Nanobody edits at the surface of a BrnT family toxin

The surface this nanobody covered on its target, a bacterial BrnT family toxin, consisted of a loop running into a beta strand, a tryptophan on another strand, and the end of a helix near the C-terminus. All structures and binding outcomes here were computed rather than measured.

Target: MHWTWDPAKAEANRQKHGVSFPLAALVFEDPLHLSVPDPHLDSDRWRTIGLVGPVHLFVVHTGPEDAAPGEPVGRIISARRATAHERRAYEAGTL

Starting nanobody: EVQLVESGGGLVQPGGSLRLSCAASGFTLGDSDMSWVRQAPGKGLEWVAVIRGSSGSIDYVDSVKGRFTISRDNAKKSLYLQMNSLRAEDTAVYYCARKYYFGSSGYASGFVRGQGTLVTVSS

Co-folded model of the target and the binder:
């Protein structure tokens, strides 16, 4: 799985939320990460929550989709720490 | 309905061993990604080990590599965690967890877990 992003959005996100996109990509190494479709309008976006170390991150992304050659490719759009409500949903195993 | 029931926890001295069991029902164990996760007192969940569905690939968190072994017996519908060389920091409630997928794309996901079994490592 390969993650891409707009560098300007990555910097804006880091300034706003304190979360880098390389860190956000590690959410997908959590075997129990939870992903659901983003409900906003026919979007190809996903909402994913998972653990990176002791911290729950909430990541909005597209993909991953198959790309030639090799691994599926996704795009990180935004990332932040999960809210208390979102952490409780993660610990219950469902968003 | 999916059910996961953990057992085999208890009190053990450092350096000791325990074998945890998870009885699974309501799904095909060998087709599912199965994990052991733990929660130490006052802490969040930490994944410990995973055995992936049809591939059977296995991964561990670094702190347990070489000490813990995940396995499954599909005929007995059971998942196991053999824990050797236990340390005080392994003290936690251990949960068996099943990852599931849903939605038209098959990418949406959740997990279910059991009630857990307590492991206490204390001298």

Numbering is sequential along each chain, with no antibody scheme applied. At the start, binder W47 and V50 rested on target P31, while binder V37, A97 and F111 met target L32. In CDR3, K99 and S109 hydrogen-bonded to the target backbone between P31 and S35, and binder S105, Y107 and A108 lay against target W46. Framework residues L45 and R113 contacted target E91. Each mutant was made from the best design so far, called the template, and compared with it.

1. Following S109→V, the complex showed severely impaired predicted binding. This CDR3 serine had paired its main chain with target S35 and used its hydroxyl to bond to the backbone of target H33 and S35. Valine gave no reliable pose, plausibly because it has no hydroxyl to offer.

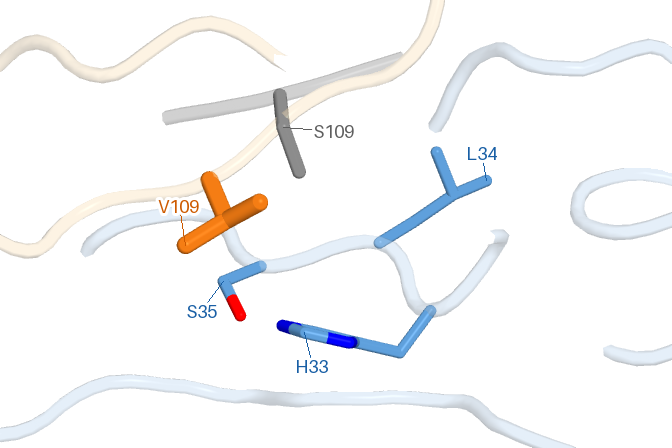
S109→V near target H33, L34 and S35, with the old side chain gray, the new one orange and target residues blue. Only one of the repeated predictions is pictured each time, with dashes for its possible hydrogen bonds; the description keeps to bonds found in a majority of the models.

2. Introducing F111→Y into the binder increased its predicted affinity, and this mutant became the template. The CDR3 ring still lay against target L32, L34 and G93, and the main-chain bond to G93 remained. Packing against target Y90 gave way to hydrogen bonds with the backbone of Y90 and E91. Helix ends often expose free carbonyls, which may explain why a hydroxyl suited this spot.

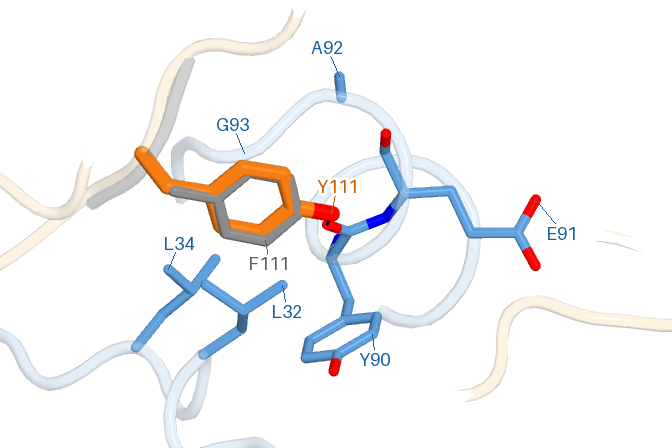
F111→Y among target L32, L34, Y90, E91 and G93.

3. For the binder carrying Y100→W, modelled association was strongly disfavored relative to the template. Y100, in CDR3, had only grazed target G93 and T94, yet the mutant could not be placed with confidence. Such light contacts do not explain the loss, though the larger ring may have disturbed the loop.

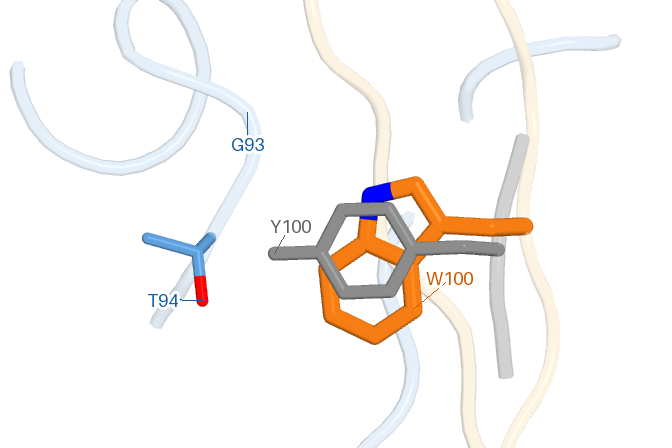
Y100→W beside target G93 and T94.

4. The G110→Y mutant was predicted to bind far less strongly than the template. This CDR3 glycine had brushed target L34 and G93, and no dependable complex emerged with tyrosine. Between binder S109 and Y111, both bonded to the target, there may have been little room for a side chain.

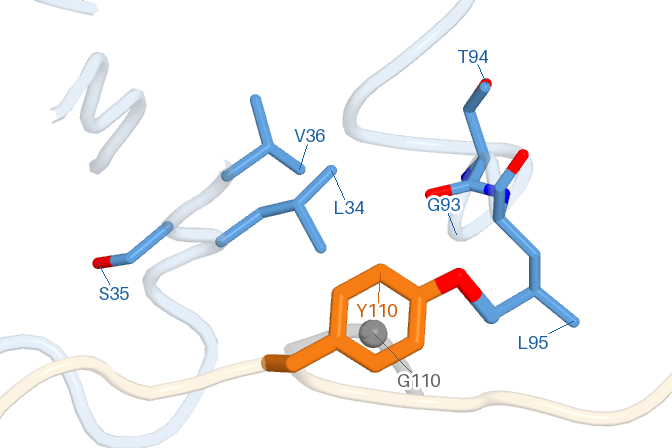
G110→Y with target L34 to V36 and G93 to L95.

5. In the Y100→H mutant, the computed interaction was roughly preserved, and the template was kept. Histidine held no lasting contact with the target, so the tyrosine's light touch on target G93 and T94 appeared dispensable.

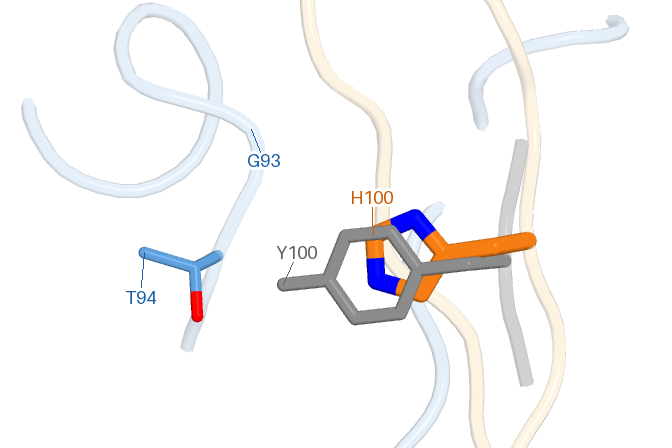
Y100→H beside target G93 and T94.

6. G110→D was a probable large impairment in the prediction. Glycine had sat just within reach of target L34 and G93, whereas aspartate left the binding mode uncertain. A charge beside leucine could be costly, but the similar result with tyrosine suggested a need for glycine's small size or backbone freedom.

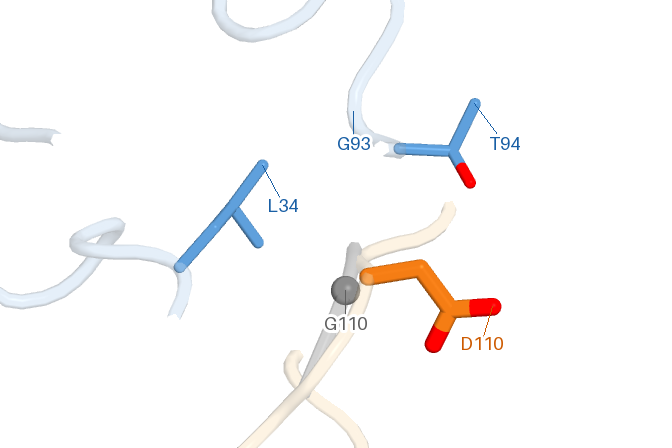
G110→D near target L34, G93 and T94.

7. Following K99→Y, predicted binding fell sharply. The lysine had donated hydrogen bonds to the backbone of target P31 and H33, and the mutant had no trustworthy pose. A rigid ring probably could not reach those carbonyls as an amine on a flexible chain could.

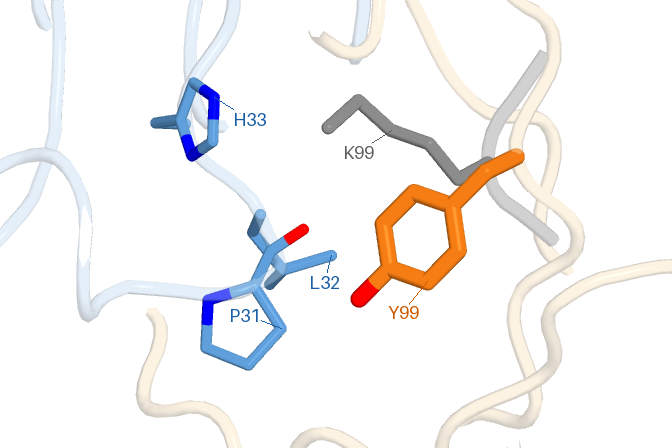
K99→Y near target P31, L32 and H33.

8. Introducing S109→L greatly decreased the computed affinity. No convincing complex was found. Leucine could not replace the hydroxyl's bonds to the backbone of target H33 and S35, and its bulk may also have hindered the main-chain pairing.

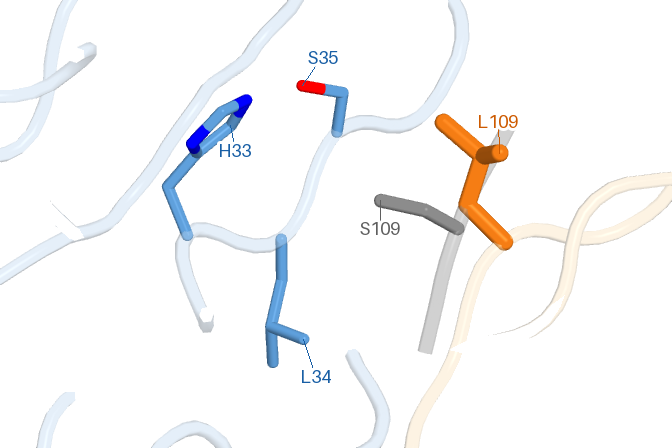
S109→L laid onto the earlier design's pose, beside target H33, L34 and S35.

9. With Y100→S, association was predicted to be much less favorable than for the template. Serine lost the faint contacts with target G93 and T94, but so had histidine, at no clear cost. The difference may have lain within the binder, where a ring could support the shape of CDR3.

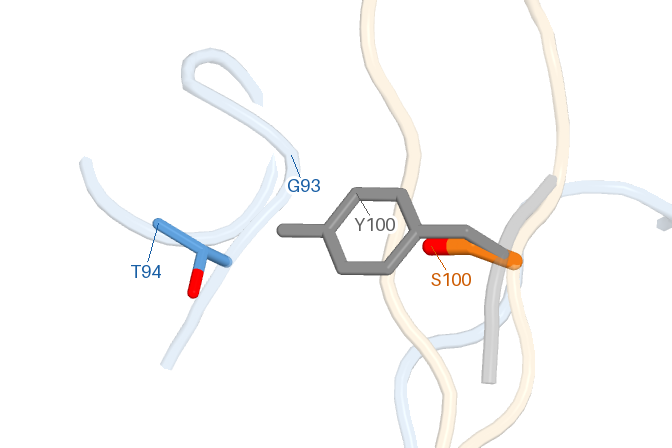
Y100→S beside target G93 and T94.

10. The F102→L mutant bound far more weakly than the template in the model. The CDR3 phenylalanine had only skimmed target V36, and leucine made no persistent contact. That small change did not account for so large a drop.

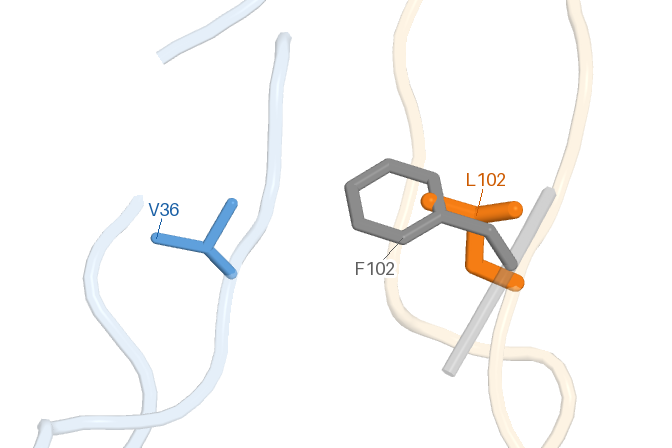
F102→L next to target V36.

11. In the Y100→A mutant, the predicted interaction was greatly weakened. Where tyrosine had lightly met target G93 and T94, alanine gave no settled pose. Taken together, the edits here suggested that a single aromatic ring fitted, with tryptophan too large and serine and alanine too small.

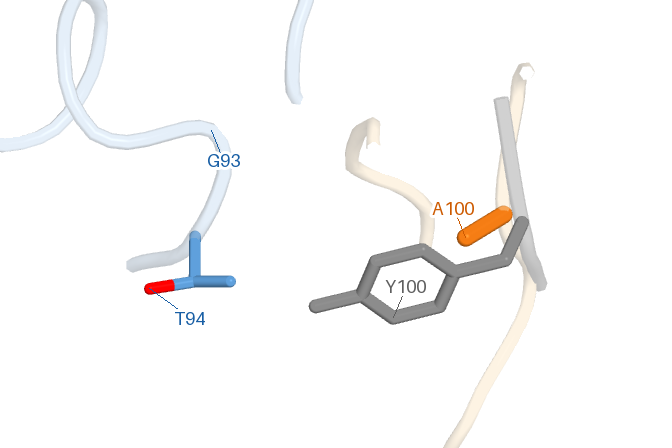
Y100→A beside target G93 and T94.

12. S109→A came out as a probable major loss of modelled binding. Alanine kept the main-chain bond to target S35, and binder S105 picked up packing against target W46, but the side-chain bonds to target H33 and S35 were gone. Since alanine adds no bulk, this pointed to the hydroxyl itself.

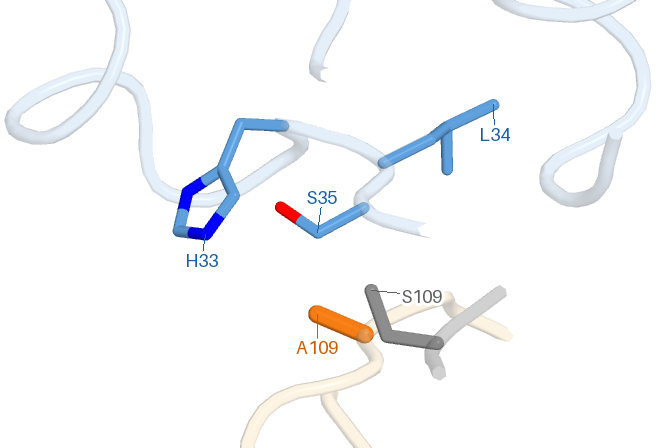
S109→A along target H33, L34 and S35.

13. Following V50→I, the complex showed much poorer predicted binding. This CDR2 valine had rested against target P31, and with isoleucine the binder's placement became unreliable. The fit around the proline may have been too snug for an extra carbon.

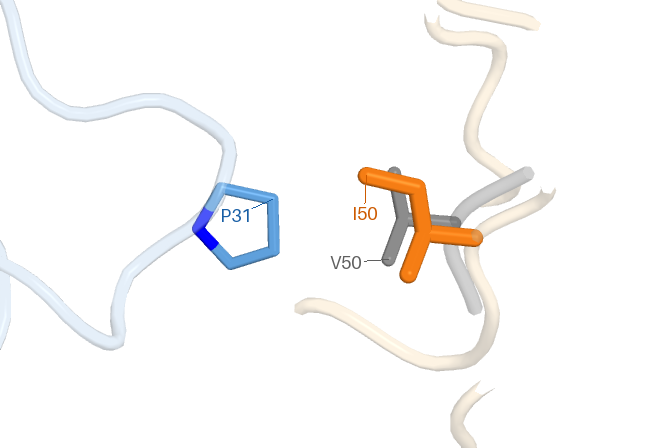
V50→I next to target P31.

14. Introducing S35→I into the binder's CDR1 increased its predicted affinity, and the edit joined F111→Y in the template. Serine had made only glancing contact with target P31 and L32, whereas isoleucine packed against L32. It probably filled out the hydrophobic pocket that binder V37 and Y111 helped form around that leucine.

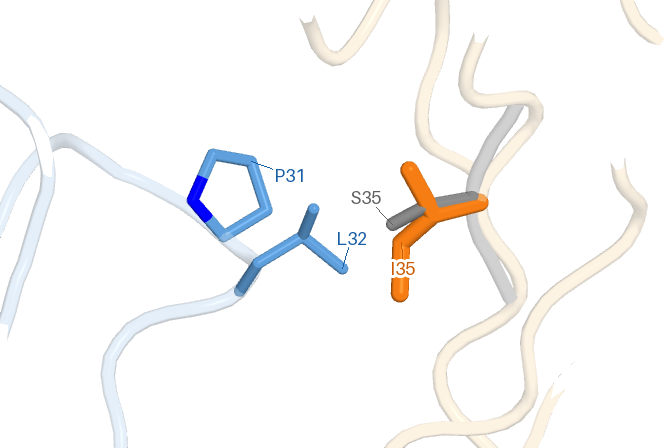
Binder S35→I beside target P31 and L32.

15. For the binder carrying Y107→R, computed association was favored over the template, so this edit was also carried forward. The CDR3 tyrosine had lain against target S35, W46, H61 and P64. Arginine kept the W46 packing, hydrogen-bonded to the backbone of target G63 and P64, and formed a salt bridge with target E65. Its long chain and positive tip seemed well matched to a tryptophan beside an acidic loop.

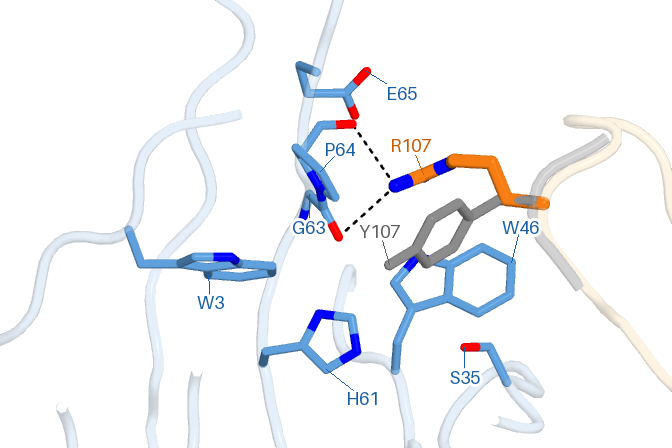
Y107→R among target S35, W46, H61, G63, P64 and E65.

16. The K99→V mutant was expected to bind far less strongly than the template. It yielded no credible pose. Valine is short and nonpolar, so losing the amine's bonds to the backbone of target P31 and H33 was the likely cause, as with tyrosine.

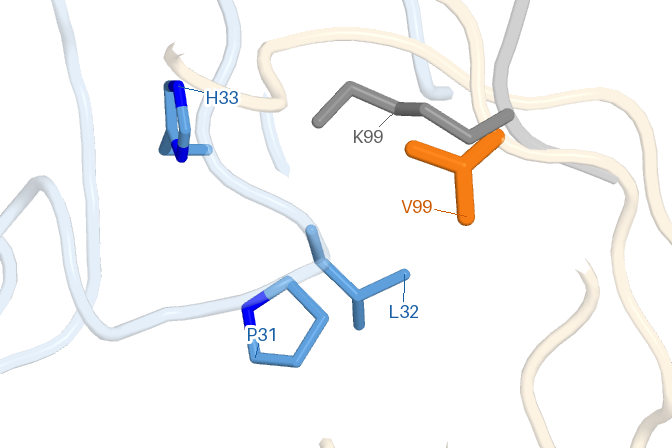
K99→V laid onto the earlier design's pose, near target P31, L32 and H33.

17. In the S109→T mutant, the predicted interaction stayed about the same, and the template kept its serine. Threonine reproduced the bonds to target H33 and S35. Binder I35 also reached target P31, and binder K99 gained a hydrogen bond to target H33, without clear benefit. Threonine is shaped much like valine, so their contrasting outcomes again implicated the hydroxyl.

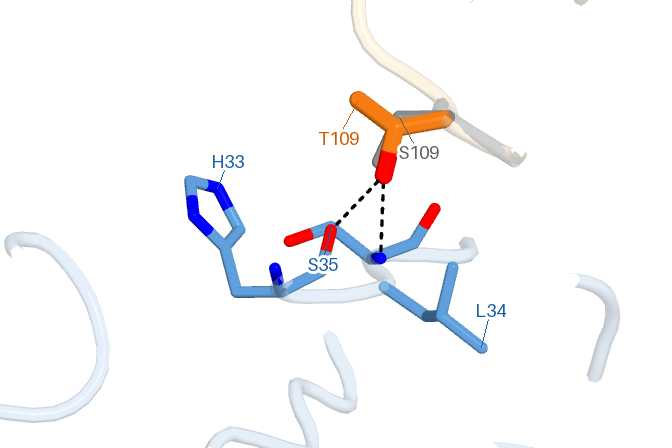
S109→T along target H33, L34 and S35.

The best design overall was S35→I + Y107→R + F111→Y, which had a confidently modelled interface and was predicted to bind far better than the start.

Final nanobody: EVQLVESGGGLVQPGGSLRLSCAASGFTLGDSDMIWVRQAPGKGLEWVAVIRGSSGSIDYVDSVKGRFTISRDNAKKSLYLQMNSLRAEDTAVYYCARKYYFGSSGRASGYVRGQGTLVTVSS

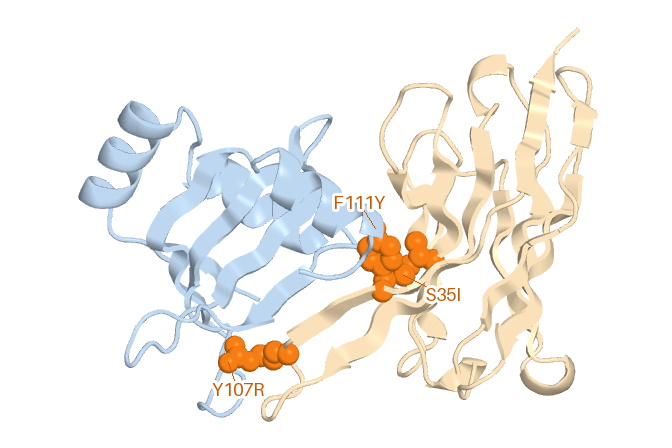
The final complex, with the target pale blue, the binder pale orange and side chains that differ from the start as orange spheres.

For this target, the predictions favored a binder that surrounded target P31 and L32 with hydrophobic side chains and offered hydrogen bonds to exposed backbone. Binder I35, V37, W47 and V50 supplied that packing, while L45 and R113 held target E91. In CDR3, the preferences were lysine at 99, a small hydroxyl residue (serine or threonine) at 109, tyrosine at 111 to reach the helix end, and arginine at 107 to span target W46 and E65.

The changes to avoid in the binder were removing the amine at 99 or the hydroxyl at 109, and enlarging V50 to isoleucine. Positions with little target contact were not free to vary either: the predictions favored keeping glycine at 110, phenylalanine at 102, and tyrosine or histidine at 100.